Shaping a nanobody against an archaeal HEPN domain protein

How does a binder grip a surface where greasy and charged side chains sit side by side? This site on an archaeal HEPN domain-containing protein spans helices and loops, mixing hydrophobic groups that can be buried with acids and bases that need water or a partner. All structures and binding effects here are computed, and none is measured.

Target: MCLAEVERCFNKGLLQKRGPSIDLARKSIRQADIFLKDAGKLIDSDMTRMSVLALYNAFFHAARALLFKDGIKERSHFCVARYVESEYVLNNRLDKRFVLFLDSLRDMRHNTQYSLDFVEVDEDLNIIYNTCLEFIGEMKKLIE

Starting nanobody: EVQLVESGGGLVQAGGSLRLSCVASGIELLAHKIAWYRQPPGNERDWVATIKLGGPKYADSVKGRFTVSRDNAKNTLYLQMNSLEPEDTATYYCWDENDKIWGQGTLVTVSS

The two are predicted to dock like this:
């Protein structure tokens, strides 16, 4: 269960309470924008492996903005996703598909040497890119 | 509401091929971890294959014979089954691991 996973993250110190910072949240969103711009260029250049890494970093920094806003320090990328799911998705403040893409990209990043099995890679990357653009927009709204 | 609807099952002779479809609604398939399971008559459901972002995985019993693919525009998952054997006779189900939702199933019968 998602709630049990986020609780375990805190108990293991993989999520820690810190002072909230809207300034760091805004900087994290700017990082997400930068990685997404880089991803767009990489996709256009058929650089599939690097595109996946850039897309993941865009999603990650967008998600991390919520942790900065809420005063949470992460030590695990897995736990970032669990926090956003528990505090935003389950409370109907964010569509679950964004966290599902975050999880899927994290897994795909770990298996980058096998990602070349995708037949329709360009189509998938463009869909992921557009989803990330939406996610960043939602993060901007939630930070305000 | 999330729904998975399987189709494409039927009767086929051993050595033949069949393609199953799993149409999803209420979700974006690309983001989800979806699996095919099968339930032989009188037995438990067995894992067949999983597709997720980053590539498919297969049970040893079907490697080289079955292929999973996805059509994002149709929000549809496919299971291509080649070199079918009577032991492949089962009701085949889609499973959404993220939402914990089963499809209704489609029956595949492989005759000798």
């Amino acid at each position: 269960m998602c709630l049990a996973e986020v609780e375990r993250c805190f108990n293991k110190g993989l999520l820690q309470k810190r002072g909230p910072s809207i300034d760091l949240a805004r900087k994290s969103i700017r990082q997400a924008d930068i990685f997404l711009k880089d991803a767009g260029k990489l996709i256009d250049s058929d650089m599939t492996r690097m595109s996946v890494l850039a897309l993941y970093n865009a999603f990650f920094h967008a998600a991390r903005a919520l942790l900065f806003k809420d005063g949470i320090k992460e030590r695990s990328h897995f736990c970032v996703a669990r926090y956003v799911e528990s505090e935003y998705v389950l409370n109907n403040r964010l569509d679950k598909r964004f966290v599902l893409f975050l999880d899927s990209l994290r897994d795909m990043r770990h298996n980058t040497q096998y990602s070349l099995d995708f037949v329709e890679v360009d189509e998938d990357l463009n869909i992921i890119y557009n989803t990330c653009l939406e996610f960043i927009g939602e993060m901007k709204k939630l930070i305000e | 509401e999330v729904q998975l609807v399987e189709s494409g099952g039927g009767l086929v002779q051993a050595g033949g091929s069949l393609r199953l479809s799993c149409v999803a609604s209420g979700i974006e398939l690309l983001a989800h971890k979806i699996a095919w399971y099968r339930q032989p008559p009188g037995n438990e459901r067995d894992w067949v294959a999983t597709i997720k972002l980053g590539g498919p995985k297969y049970a040893d019993s079907v490697k080289g014979r079955f292929t999973v693919s996805r059509d994002n525009a149709k929000n549809t998952l496919y299971l291509q089954m080649n070199s079918l054997e009577p032991e492949d006779t089962a009701t085949y189900y889609c499973w959404d691991e993220n939402d914990k939702i089963w499809g209704q199933g489609t029956l595949v019968t492989v005759s000798s």

Residues are numbered sequentially along each chain, without an antibody numbering scheme. Every edit is in the binder, and each design is compared with the parent sequence, the best so far.

Design 1. Binder Leu53, in CDR2, packs against target Ser104, Leu105, Met108 and Ile128. Does p.Tyr substitution here, p.Leu53Tyr, give tighter, looser or similar binding?

Prediction: Much looser. No reliable pose emerges, perhaps because a rigid ring fits poorly where leucine nestles between helical side chains.

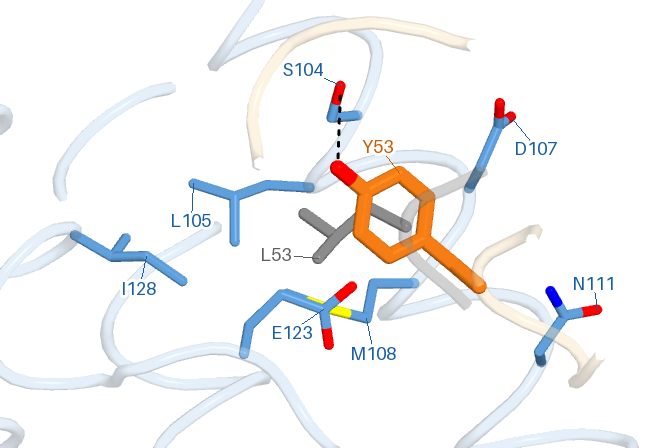
The p.Leu53Tyr edit near target Ser104, Leu105, Met108 and Ile128, with the old side chain gray, the new one orange and target residues blue. These views use one predicted model apiece and draw its polar contacts as dashes; the description keeps to bonds found in a majority of the models.

Design 2. Is p.Leu53Phe, at the same helical patch, a gain-of-affinity edit?

Prediction: No, affinity falls. Phe53 keeps only target Met108, so tyrosine's hydroxyl is unlikely to be the whole problem.

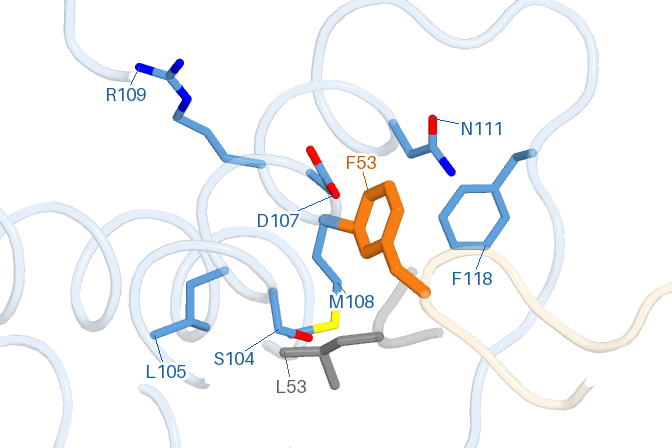
The p.Leu53Phe edit near target Ser104, Leu105 and Met108.

Design 3. Does p.Leu53Trp, offering those four target residues a larger ring, help the binder stick?

Prediction: No, binding worsens. Trp53 touches all four and adds target Phe101, but the pose shifts. The bulk may be accommodated only by displacing the binder.

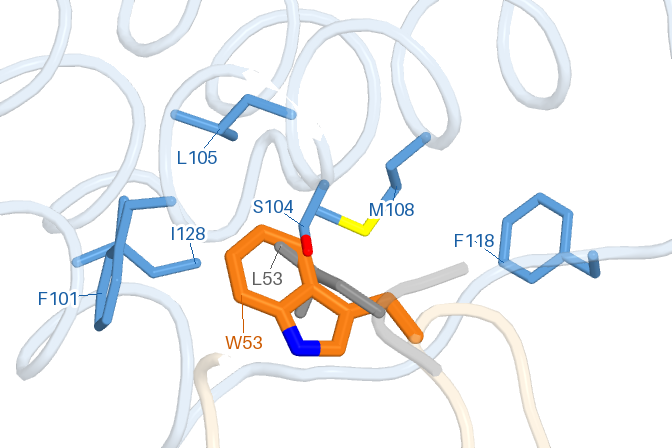
The p.Leu53Trp edit near target Phe101, Leu105, Met108 and Ile128.

Design 4. Binder Asp99, in CDR3, forms a salt bridge with target Lys96. True or false: p.Asp99Gly strengthens binding.

Prediction: False; binding is far weaker, with no dependable pose. Glycine removes the charge partner and may also loosen the loop.

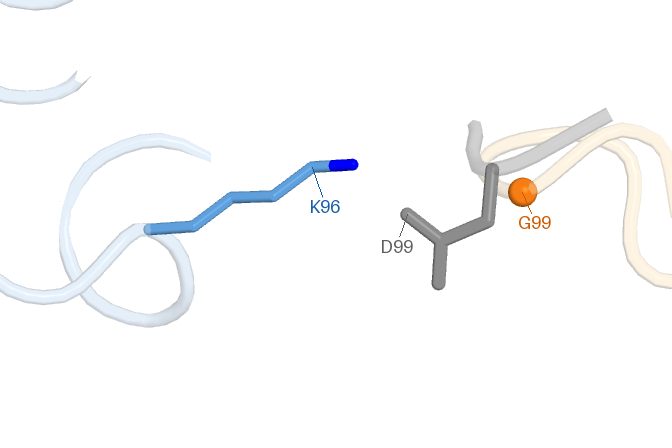
The p.Asp99Gly edit near target Lys96.

Design 5. Binder Gly54, in CDR2, grazes target Met108, Tyr114 and Phe118. What is your verdict on p.Gly54Val: tighter, looser or the same?

Prediction: Much looser. The complex cannot be modelled confidently. This position may lack room for a side chain, or need glycine's backbone freedom.

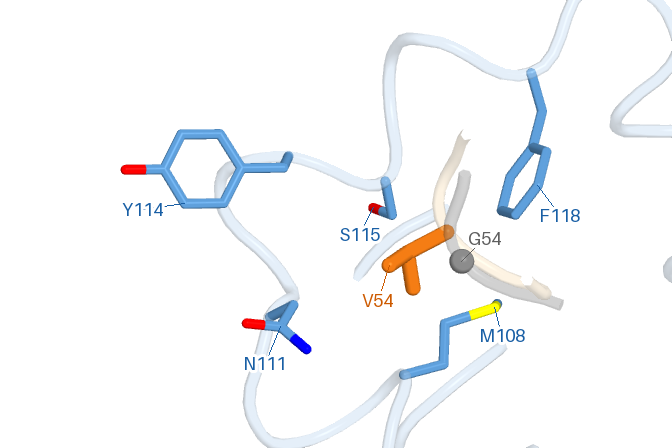
The p.Gly54Val edit, laid onto the parent pose, near target Met108, Tyr114 and Phe118.

Design 6. Binder Ala31, in CDR1, rests on target Leu100 and Phe101, and its backbone hydrogen-bonds to target Ser104. Does p.Ala31Pro raise affinity?

Prediction: Yes, affinity improves, and this becomes the parent sequence. The contacts are unchanged and do not explain the gain; proline may stiffen the loop in a useful shape.

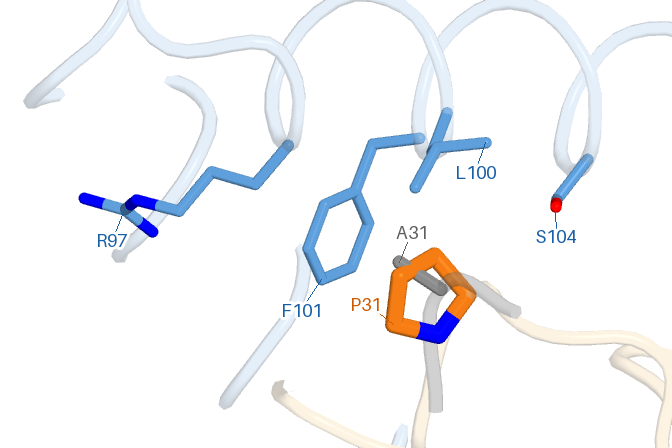
The p.Ala31Pro edit near target Leu100, Phe101 and Ser104.

Design 7. Binder Leu30, in CDR1, touches target Phe101, Asp124 and Ile127. Binder Leu53 meets target Ser104, Met108 and Ile128, and binder Asp99 pairs with target Lys96. Do p.Leu30Asp, p.Leu53Thr and p.Asp99Tyr together make the binder stick better?

Prediction: No, binding is far worse, with no trustworthy pose. Hydrophobic packing and a salt bridge are both at risk, so no single edit can be blamed.

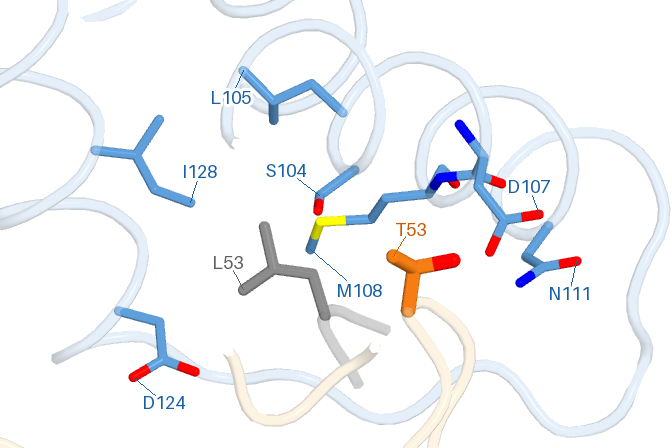
The p.Leu53Thr edit, laid onto the parent pose, near target Ser104, Met108 and Ile128.

Design 8. True or false: p.Leu30Tyr, replacing the leucine against target Phe101, Asp124 and Ile127, strengthens binding.

Prediction: False; binding is far weaker. Tyr30 keeps Phe101 and Ile127 and hydrogen-bonds to target Glu123, but the pose moves. Despite some new CDR2 contacts, binder Pro31 loses its bond to target Ser104, and framework Arg70 its salt bridge to target Asp124. The ring probably disturbs the wider fit.

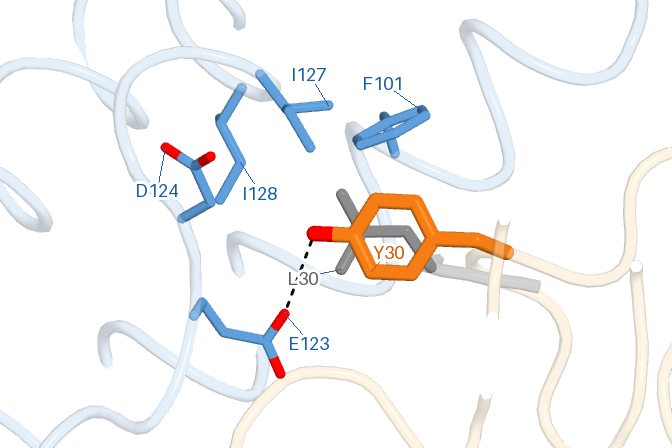
The p.Leu30Tyr edit near target Phe101, Glu123, Asp124 and Ile127.

Design 9. Binder Pro31 lies against target Leu100 and Phe101, with a backbone bond to target Ser104. Is p.Pro31His tighter, looser or the same?

Prediction: Much looser, without a credible pose. Histidine may be too large and polar for a spot that accepts alanine and proline.

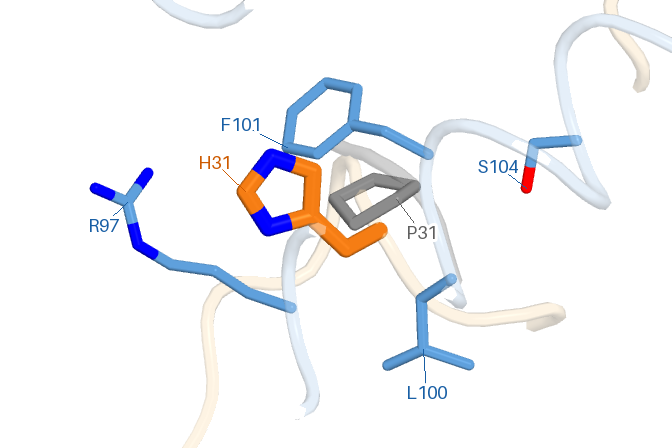
The p.Pro31His edit, laid onto the parent pose, near target Leu100, Phe101 and Ser104.

Design 10. Binder Gly54 now brushes target Met108, Phe118 and Val119. Is p.Gly54Ser a gain-of-affinity edit?

Prediction: No, affinity drops sharply and the pose is uncertain. Small, polar serine fares like valine, suggesting a need for glycine itself.

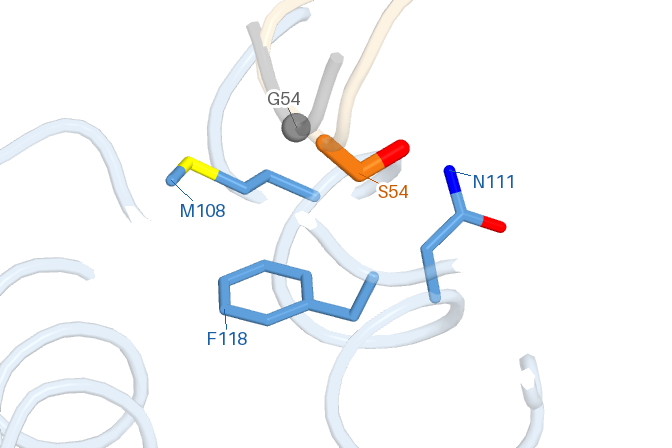
The p.Gly54Ser edit, laid onto the parent pose, near target Met108, Asn111 and Phe118.

Design 11. Binder Lys52, in CDR2, forms a salt bridge with target Asp107, while binder Leu30 and Gly54 sit as before. Do p.Leu30Lys, p.Lys52Asn and p.Gly54Lys together improve the grip?

Prediction: No, binding is far worse, and no convincing pose appears. The lost charge pair and either new lysine could each contribute.

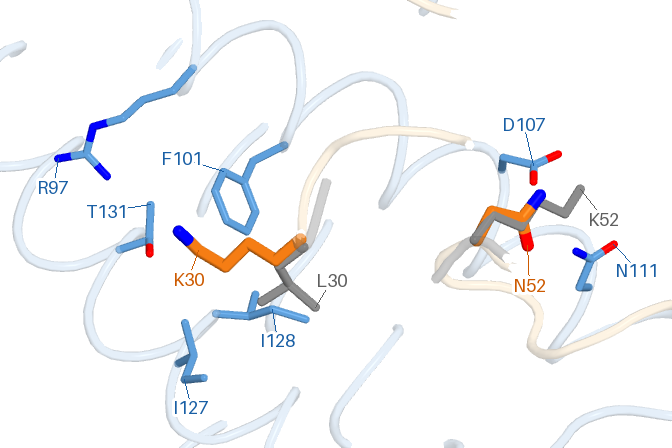
The p.Leu30Lys and p.Lys52Asn edits, laid onto the parent pose, near target Phe101, Asp107 and Ile127.

Design 12. True or false: p.Leu30His, at the contact with target Phe101, Asp124 and Ile127, strengthens binding.

Prediction: False; binding weakens greatly, with no reliable pose. As with tyrosine, a polar ring seems a poor replacement for an aliphatic chain.

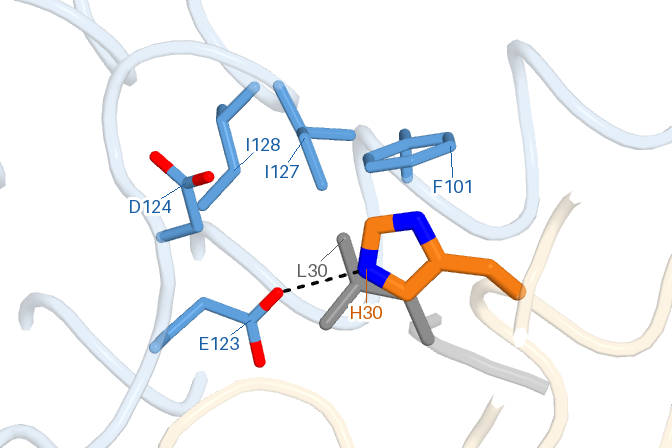
The p.Leu30His edit near target Phe101, Asp124 and Ile127.

Design 13. Binder Glu28, in CDR1, pairs with target Arg97 and touches target Phe101, which binder Leu30 and Pro31 also contact. What is your verdict on p.Glu28Trp, p.Leu30Lys and p.Pro31Ile together?

Prediction: Much looser, and the binder cannot be placed confidently. Added bulk or a charge beside Phe101 could be responsible, but the effects cannot be separated.

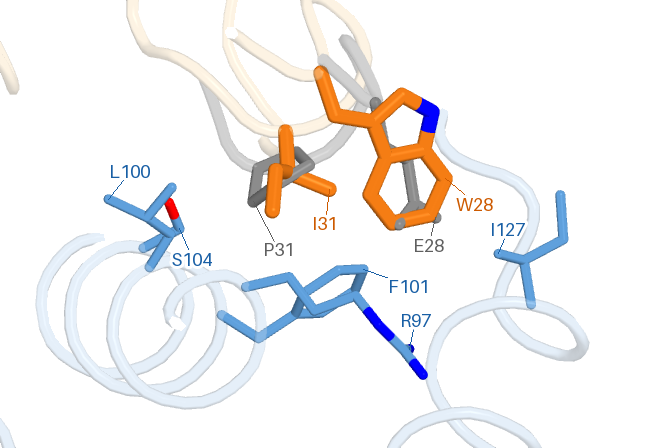
The p.Pro31Ile and p.Glu28Trp edits near target Arg97, Leu100 and Phe101.

Design 14. Binder Pro56, in CDR2, makes no consistent target contact. Does p.Pro56Ile raise affinity?

Prediction: Yes, affinity improves, and this becomes the parent sequence, retaining Pro31. Ile56 packs against target Val121 and forms a backbone-to-backbone hydrogen bond with target Val119, plausibly using the amide hydrogen that proline lacks. Binder Lys52 gains packing on target Asp107 and Phe118, and binder Leu53 on target Leu105. Binder Leu30, Arg70 and Asn72 all release target Asp124, apparently an affordable trade.

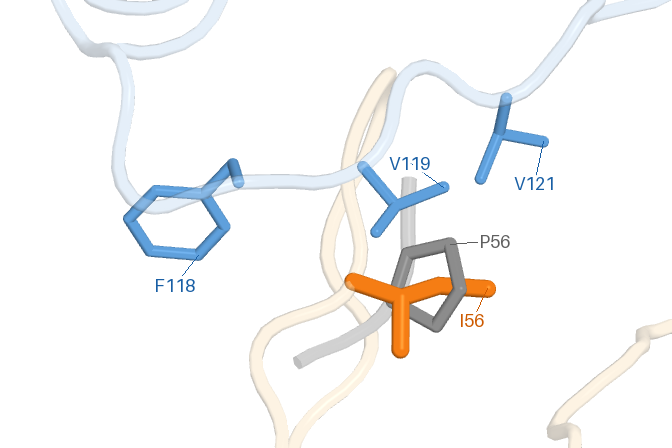
The p.Pro56Ile edit near target Phe118, Val119 and Val121.

Design 15. Binder Glu28 still contacts target Arg97 and Phe101. Does p.Glu28Tyr help the binder stick?

Prediction: No, binding stays roughly where it is, and the edit is not kept. Tyr28 packs on target Phe101 and Ile127, while binder Lys57 gains a salt bridge to target Asp117. These may just offset the lost Arg97 pairing.

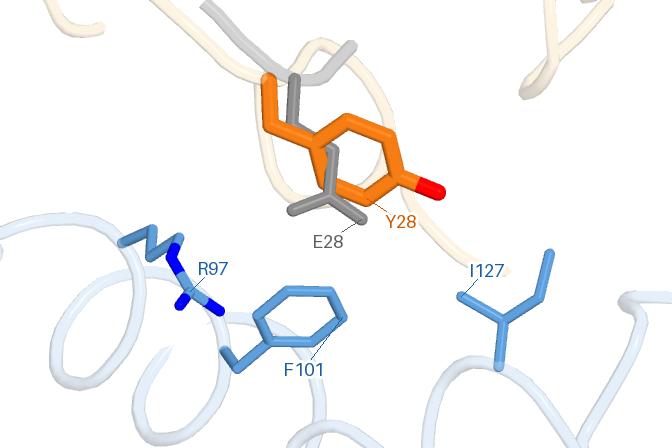
The p.Glu28Tyr edit near target Arg97, Phe101 and Ile127.

Design 16. Binder Asn98, in CDR3, packs against target Leu100. True or false: p.Asn98Leu strengthens binding.

Prediction: False; binding is far weaker. Leu98 only skims Leu100. The contacts with target Asp124 return, but binder Lys52 loses its packing on target Asp107 and Phe118, and binder Leu53 leaves target Glu123. Asparagine may support a loop shape that leucine cannot.

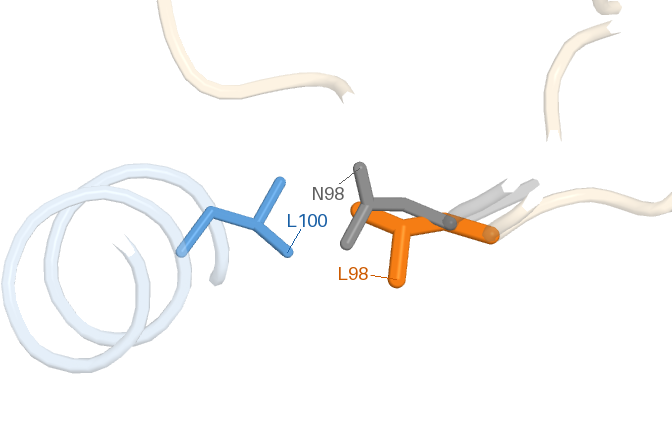
The p.Asn98Leu edit near target Leu100.

Design 17. Binder Glu28 meets target Arg97 and Phe101, binder Leu30 touches target Phe101 and Ile127, and binder Asp99 pairs with target Lys96. Are p.Glu28Phe, p.Leu30Met and p.Asp99Glu together tighter, looser or the same?

Prediction: Tighter, and all three are kept. Phe28 gives up the salt bridge and covers Phe101 and Ile127. Met30 keeps both and also reaches target Glu123 and Ile128, while Glu99 preserves the Lys96 pairing. Flexible methionine may fit where rings do not, though no edit can be credited alone.

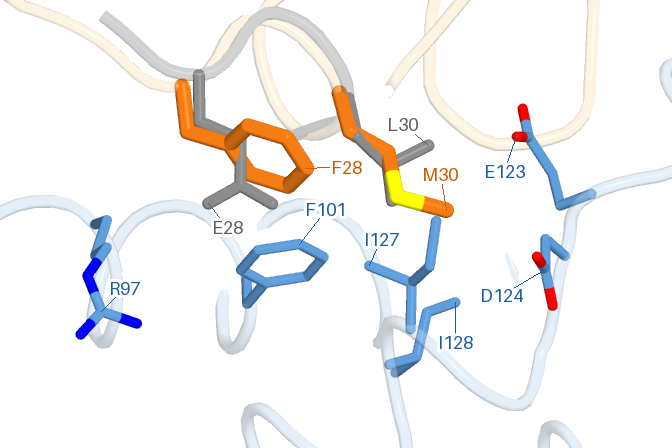
The p.Leu30Met and p.Glu28Phe edits near target Phe101, Glu123, Ile127 and Ile128.

Design 17 is the best overall, with a confidently modelled interface and predicted binding far better than the start. It carries p.Glu28Phe, p.Leu30Met, p.Ala31Pro, p.Pro56Ile and p.Asp99Glu.

Final nanobody: EVQLVESGGGLVQAGGSLRLSCVASGIFLMPHKIAWYRQPPGNERDWVATIKLGGIKYADSVKGRFTVSRDNAKNTLYLQMNSLEPEDTATYYCWDENEKIWGQGTLVTVSS

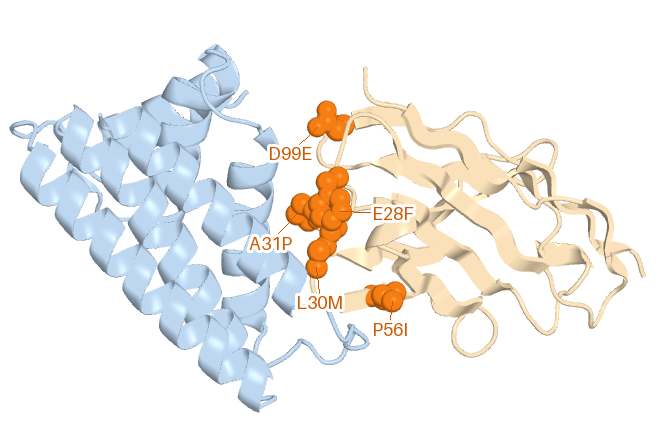
The whole final complex, with the target pale blue, the binder pale orange and side chains that differ from the start as orange spheres.

What does this target want? The predictions favor hydrophobic cover over its Leu100, Phe101, Ile127 and Ile128: compact proline at binder position 31, an aliphatic chain at 30, and room for a ring at 28. They favor binder Leu53 against target Leu105 and Met108, glycine at 54, and isoleucine at 56, whose backbone pairs with the target loop at Val119.

Among polar residues, they favor keeping binder Asn98, an acid at 99 for target Lys96, and Lys52 for target Asp107, although that lysine is never edited alone. The pairings with target Arg97 and Asp124 appear dispensable, and binder Arg70 ends up paired with target Glu123. The predictions argue against aromatics at binder position 53, polar rings at 30 or 31, side chains at 54, leucine at 98 and removing the acid at 99.